Designing a minibinder against a bacterial four helix bundle protein

The site on this bacterial four helix bundle protein poses a problem of mixed chemistry. Its helices present aliphatic side chains and tyrosine rings among acids, bases and amides, so a partner must cover nonpolar surface while accommodating polar neighbours. The binder is a 78-residue miniprotein that meets the site with two helices and their connecting loop. All structures and effects described here come from computation, not measurement.

Target sequence: MEYLDKIKSFEDLVVWKKSMVLTKEVYLLTRTFPDDERFSLTNQIRRAVISIPSNIAEGFGRHSDKDYLHFLYISRGSLYELKTQLYIARALSYLPTKKNKVDELLLEVGKLLNGTIRKIKDGLDYNLCD

Starting binder: KKKDKFSAFFRIKLFVVLATRIAKKLAINDDGFSDESFEKFIKKVIKLIKIIIKNNPKLSPKTFKKLFREVVKDIKKQ

Predicted starting complex, target first:
């Protein structure tokens, strides 16, 4: 059995799996937001969180590390967009101030995403040196 | 009485769009980005939202625009 057979799909990526859990938890969290946010903050949050796993999967499907890196950066942009929106939601009192599961998942996904980005960048820099 | 476009909710909604665009741009680019720079940015965003909430409806469009520009300017520094 070859080592490459262990990672056959973006669905095998821990960062993708964790971002899907984050997506579910953000959808559940935002169900309690006021109805007048339905087409504004709630919609923006849900679009941002969906974009995280979507760009990871899109990048993984590309056959070059440069293209993969590009989509990973877009995914990180969406992660920080989401973080900003959730801080704003707290400032508006839509969320309690205490730490929740979404905060833990944000940290975890951020670390995994930055780790993946660094590995791809290091691989590209090594190849350029030769 | 102030028009709807100057209400605290309208100002907050506009600010949300602009702040999230800035946050996205910061995080897409590796140059100079860090969790520390994001935390500095987000503290200023929260401060501005609290000012908008506290001072509505008395916060003028000029004052809002000035405060927002200060947030953007600090982010672009280094």
């Amino acid at each position: 059995m070859e080592y490459l057979d262990k990672i056959k799909s973006f669905e095998d990526l821990v960062v993708w799996k964790k971002s899907m859990v984050l997506t579910k938890e953000v959808y559940l969290l935002t169900r309690t937001f006021p109805d007048d946010e339905r087409f504004s903050l709630t919609n923006q949050i849900r679009r941002a969180v969906i974009s995280i796993p979507s760009n990871i999967a899109e990048g993984f499907g590309r056959h070059s590390d440069k293209d993969y890196l590009h989509f990973l950066y877009i995914s990180r942009g969406s992660l920080y967009e989401l973080k900003t929106q959730l801080y704003i939601a707290r400032a508006l009192s839509y969320l309690p101030t205490k730490k929740n599961k979404v905060d833990e998942l944000l940290l975890e996904v951020g670390k995994l995403l930055n780790g993946t980005i660094r590995k791809i960048k290091d691989g590209l820099d090594y190849n350029l040196c030769d | 009485k102030k028009k709807d476009k100057f209400s605290a909710f309208f100002r907050i909604k506009l600010f949300v769009v602009l702040a999230t665009r800035i946050a996205k741009k910061l995080a897409i680019n590796d140059d100079g980005f860090s969790d520390e720079s994001f935390e500095k940015f987000i503290k200023k965003v929260i401060k501005l939202i609290k000012i908008i909430i506290k001072n509505n409806p008395k916060l003028s469009p000029k004052t809002f625009k000035k405060l927002f520009r200060e947030v953007v300017k600090d982010i672009k520094k280094q």

Each round mutates the best design so far, called the reference, and is compared with it. Mutations are always in the binder.

1. Ala23 to Phe, together with Ile49 to Gln, greatly reduces predicted binding. Ala23, in the first helix, only grazes the target's Tyr80 and Thr84, while Ile49, in the second, rests against its Ile88 and Ala91. The variant cannot be placed reliably on the target. The ring may be too large, or the amide ill suited to a nonpolar patch, and the starting design remains the reference.

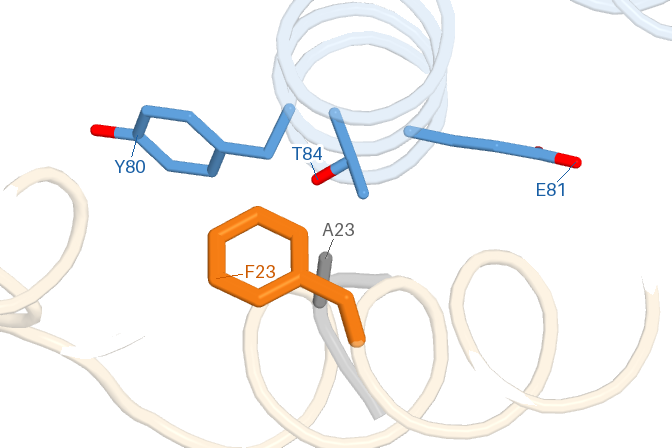
Ala23 to Phe near Tyr80, Glu81 and Thr84, with the old side chain gray, the new one orange and target residues blue. The close-ups each come from a single predicted structure, whose polar contacts are dashed; the text goes by what most predictions agree on, which may be fewer bonds.

2. With Val16 to Leu, predicted affinity decreases sharply. Val16, in the first helix, lies against the target's Ile88, whereas the leucine variant has no dependable binding geometry. Both residues are hydrophobic, so the extra length or different branching is the likely difficulty. Valine stays.

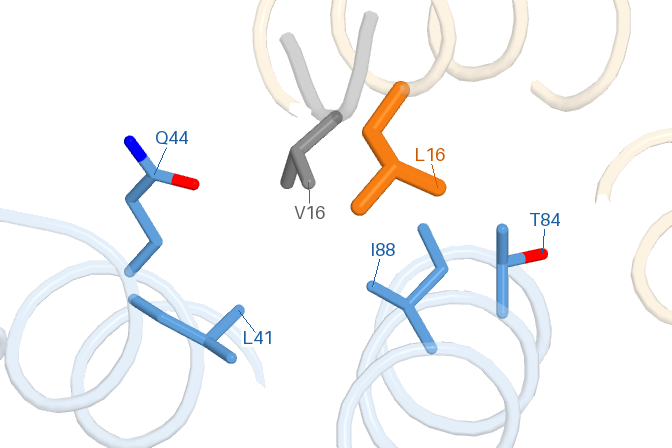
Val16 to Leu, laid onto the earlier design's pose, near the target's Leu41, Gln44, Thr84 and Ile88.

3. Glu39 to Ile is expected to hurt. The glutamate, in the second helix, only brushes the target's Tyr87, yet the variant's placement becomes uncertain. So faint a contact does not explain the loss, and the mutation is dropped.

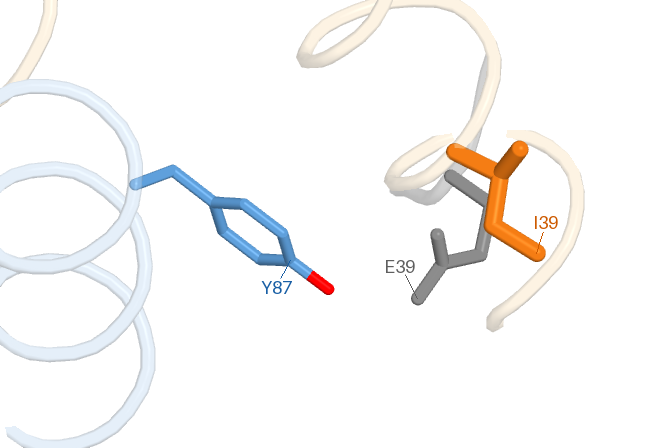
Glu39 to Ile beside the target's Tyr87.

4. A variant with Asp35 to Tyr and Ile42 to Tyr is predicted to bind far worse. In the second helix, Asp35 hydrogen bonds to the target's Tyr80, and Ile42 sits against its Thr84 and Tyr87. No trustworthy complex emerges with the tyrosines. Either ring could crowd a close fit, and neither is kept.

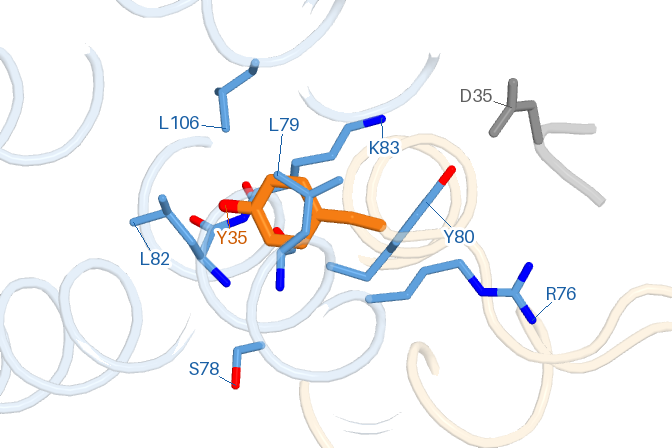
Asp35 to Tyr, laid onto the earlier design's pose, with target residues including Arg76, Tyr80 and Lys83.

5. Thr20 to Ala greatly improves predicted binding. In the first helix, the threonine contacts the target's Thr84 and Gln85, while alanine keeps only Gln85. Elsewhere, the binder's Lys13 gains a salt bridge to Glu37 and a hydrogen bond to Ser40, and its Ala23 settles against Tyr80. The smaller side chain probably lets the whole helix seat better. This variant becomes the reference.

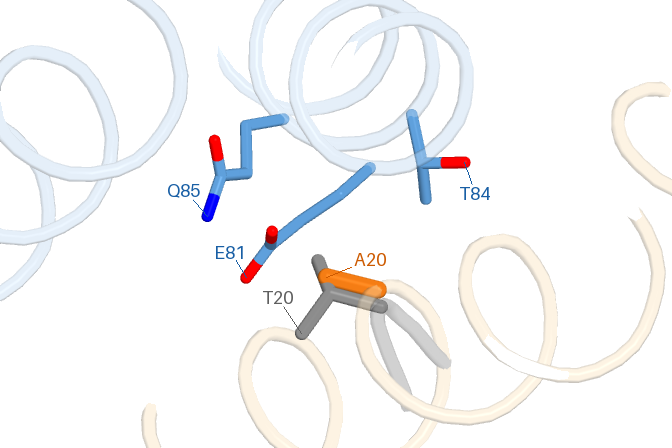
Thr20 to Ala near the target's Glu81, Thr84 and Gln85.

6. Asp31 to Pro leaves predicted binding essentially unchanged. This loop aspartate hydrogen bonds to the target's Tyr73 and pairs with its Lys121, whereas proline makes no lasting contact. The binder's Lys13 also loses its links to Glu37 and Ser40, and its Ala27 loses packing against Arg76, while its Phe9 gains contact with Glu37. These polar links appear dispensable, perhaps because water can replace them. The reference keeps Asp31.

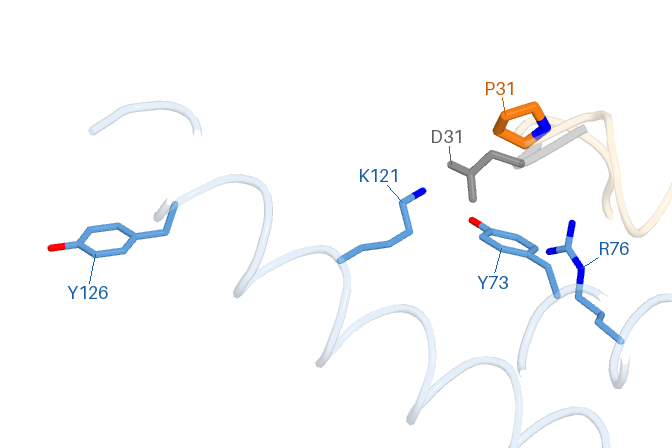
Asp31 to Pro near the target's Tyr73, Arg76, Lys121 and Tyr126.

7. Combining Ala27 to Tyr with Phe38 to Thr is expected to hurt badly. Ala27, in the first helix, nestles against the target's Arg76 and Tyr80 and makes a backbone hydrogen bond to Arg76. Phe38, in the second, lies across Tyr80, Lys83, Thr84 and Tyr87. The variant's position is unresolved, which could reflect crowding at 27, a poorer fit at 38, or both. The pair is discarded.

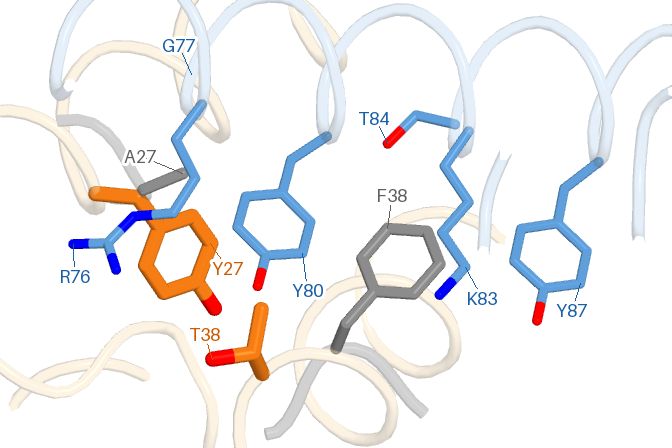
Ala27 to Tyr and Phe38 to Thr, with target residues including Arg76, Tyr80 and Tyr87.

8. Predicted affinity increases with Val16 to Thr, Ile46 to Leu and Ile49 to Leu. Threonine, shaped much like valine, preserves the contact with the target's Ile88. In the second helix, Leu46 keeps Tyr87 but gives up Ile88, while Leu49 meets Ile88 more fully than the isoleucine does in the reference. Redistributed hydrophobic packing may be responsible, though no single mutation can be credited. All three enter the reference.

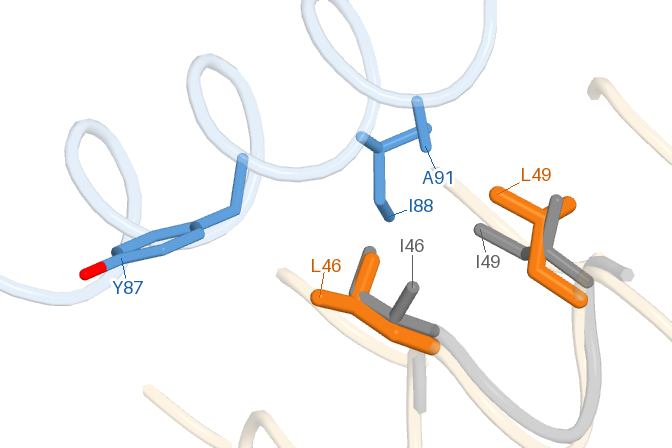
Ile46 to Leu and Ile49 to Leu near the target's Tyr87, Ile88 and Ala91.

9. Ile53 to Val makes little difference to predicted binding. The isoleucine, in the second helix, just reaches the target's Leu92, and the shorter valine has no consistent contact. This marginal packing seems to contribute little, and Ile53 is retained.

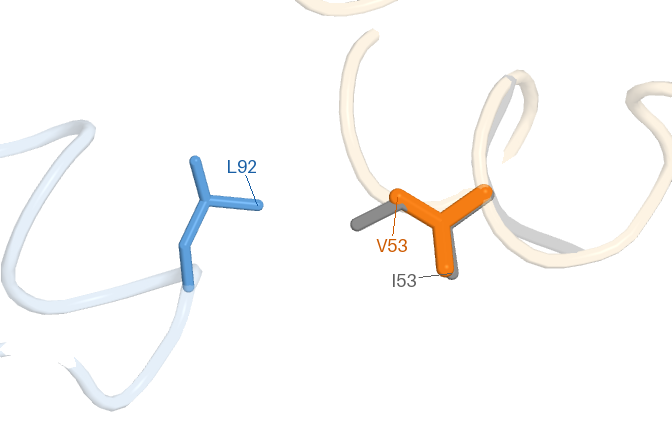
Ile53 to Val near the target's Leu92.

10. After Val17 to Thr, predicted affinity holds steady. In the first helix, a glancing contact with the target's Gln44 becomes a hydrogen bond. That bond may merely repay the cost of taking the hydroxyl out of water. The reference keeps valine.

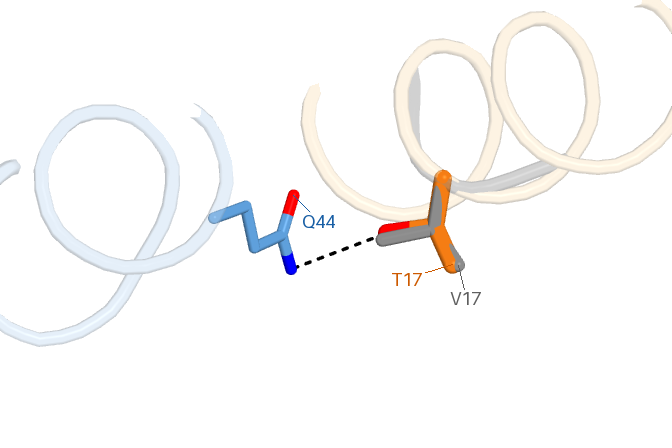
Val17 to Thr beside the target's Gln44.

11. Asp30 to Glu is expected neither to help nor to hurt. In the reference, this loop residue makes a backbone hydrogen bond to the target's Arg76, which the glutamate only skims. The longer acid finds no new partner and is not adopted.

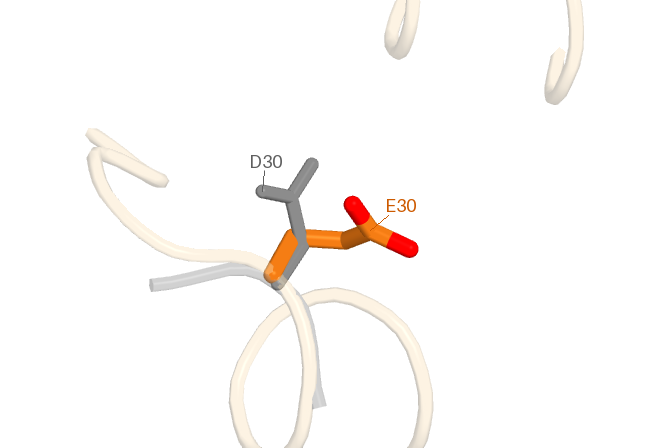
Asp30 to Glu, with no target residue close enough to be drawn.

12. Predicted binding falls steeply with Ala27 to Gln, Phe33 to Tyr and Phe38 to Trp. All three original residues, including Phe33 in the loop, touch the target's Tyr80, and the variant has no credible placement. Each replacement is larger, so crowding around that ring is plausible, though the culprit cannot be identified. None is carried forward.

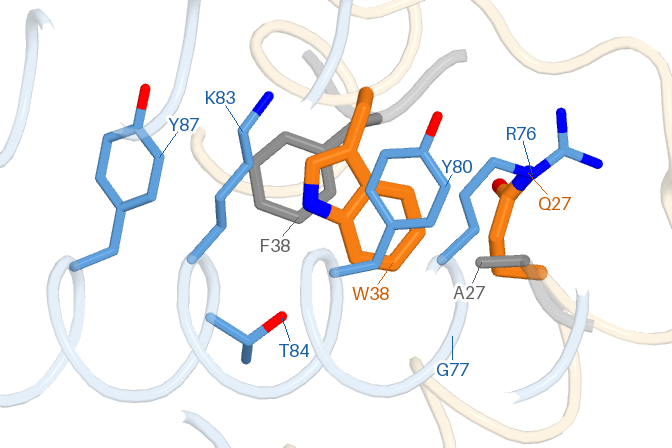
Phe38 to Trp and Ala27 to Gln, with target residues including Arg76, Tyr80 and Tyr87.

13. Phe9 to Lys, paired with Asp30 to Met, is expected to help. In the first helix, Phe9 hardly reaches the target's Asp36, whereas lysine forms a salt bridge with it. Met30 keeps the backbone hydrogen bond to Arg76. The new charge pair is an attractive explanation, but its effect is not isolated. Both mutations join the reference.

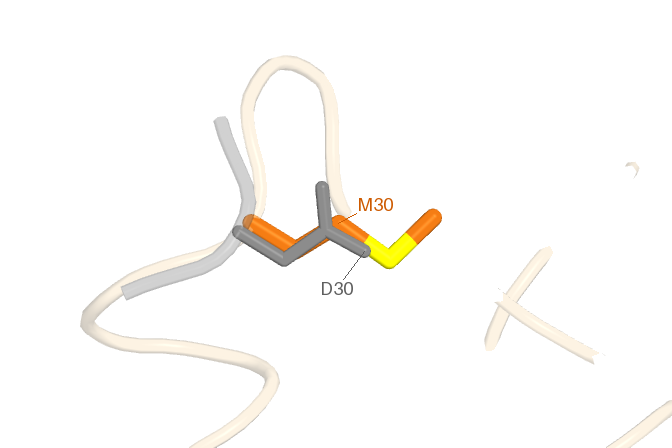
Asp30 to Met, with no target residue near enough to be drawn.

14. With Lys9 to Leu, Ala23 to Gln and Asp35 to Val, the design is predicted to bind much worse, and its orientation is uncertain. Leucine cannot keep the salt bridge to the target's Asp36. Valine cannot reproduce the side-chain bonds from Asp35 to Tyr80 and Lys83. Glutamine adds bulk where Ala23 lightly meets Tyr80, Glu81 and Thr84. Any of these could matter, and the reference stands.

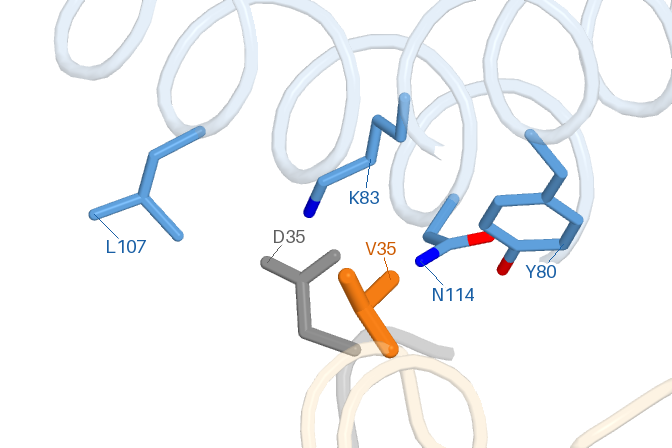
Asp35 to Val near the target's Tyr80, Lys83, Leu107 and Asn114.

15. Ala20 to Glu strongly decreases predicted affinity. Alanine fits against the target's Gln85, while the glutamate variant yields no reliable complex. Together with the gain on replacing threonine, this suggests that space here is tight, and repulsion from the target's Glu81 may add to the cost. Alanine stays.

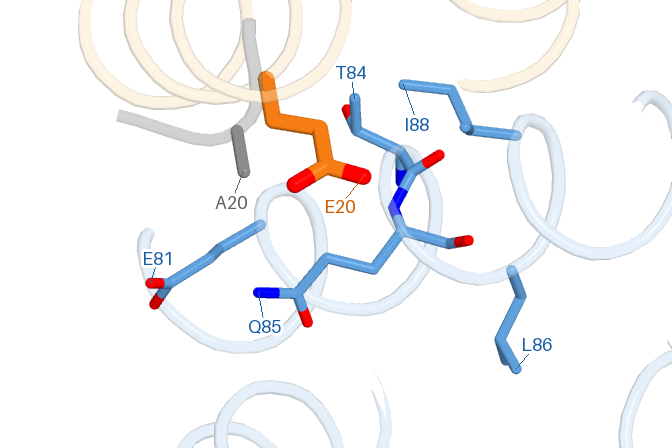
Ala20 to Glu, laid onto the earlier design's pose, with target residues including Glu81, Thr84 and Gln85.

16. For Lys13 to Arg, predicted binding is about the same. The lysine, in the first helix, hydrogen bonds to the backbone of the target's Asp36 and leans on Ser40. Arginine keeps these contacts, adding salt bridges to Asp36 and Glu37 and a hydrogen bond to Ser40. The richer network brings no evident gain, possibly because it is exposed to water. Lysine is kept.

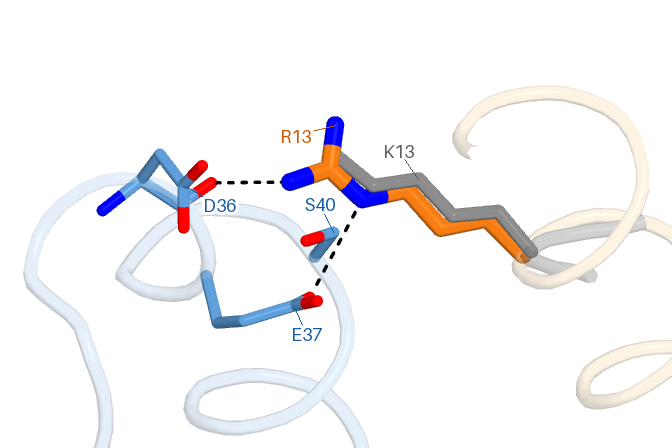
Lys13 to Arg near the target's Asp36, Glu37 and Ser40.

The best design is the reference from round 13, carrying Phe9 to Lys, Val16 to Thr, Thr20 to Ala, Asp30 to Met, Ile46 to Leu and Ile49 to Leu. It is predicted to bind far better than the starting design, with a confidently modelled interface.

Final binder: KKKDKFSAKFRIKLFTVLAARIAKKLAINMDGFSDESFEKFIKKVLKLLKIIIKNNPKLSPKTFKKLFREVVKDIKKQ

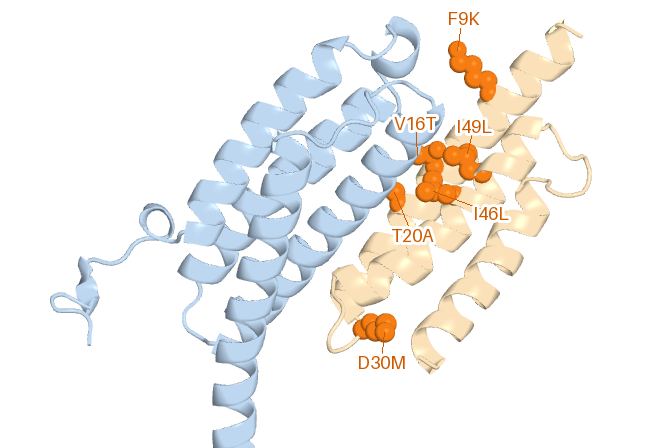
The final complex, with the target pale blue, the binder pale orange and side chains that differ from the start as orange spheres.

The predictions favor compact side chains where the binder's first helix meets the target: alanine at 20 against Gln85, and threonine or valine at 16 against Ile88. Along the target's Tyr80, Tyr87 and Ile88, the favored designs keep a nonpolar strip of Phe33, Phe38, Ile42, Leu46 and Leu49. They also keep Ala23 and Ala27, along with Asp35 facing the target's Tyr80 and Lys83 and Lys9 facing its Asp36. The evidence for this strip and these four residues comes only from combined mutations. Binder positions 13, 17, 30, 31 and 53 tolerate the changes tried, and extra polar contacts at 13 or 17 bring no predicted benefit. The changes to avoid are added bulk at 16 or 20, isoleucine at 39 and, less certainly, larger side chains around the target's Tyr80.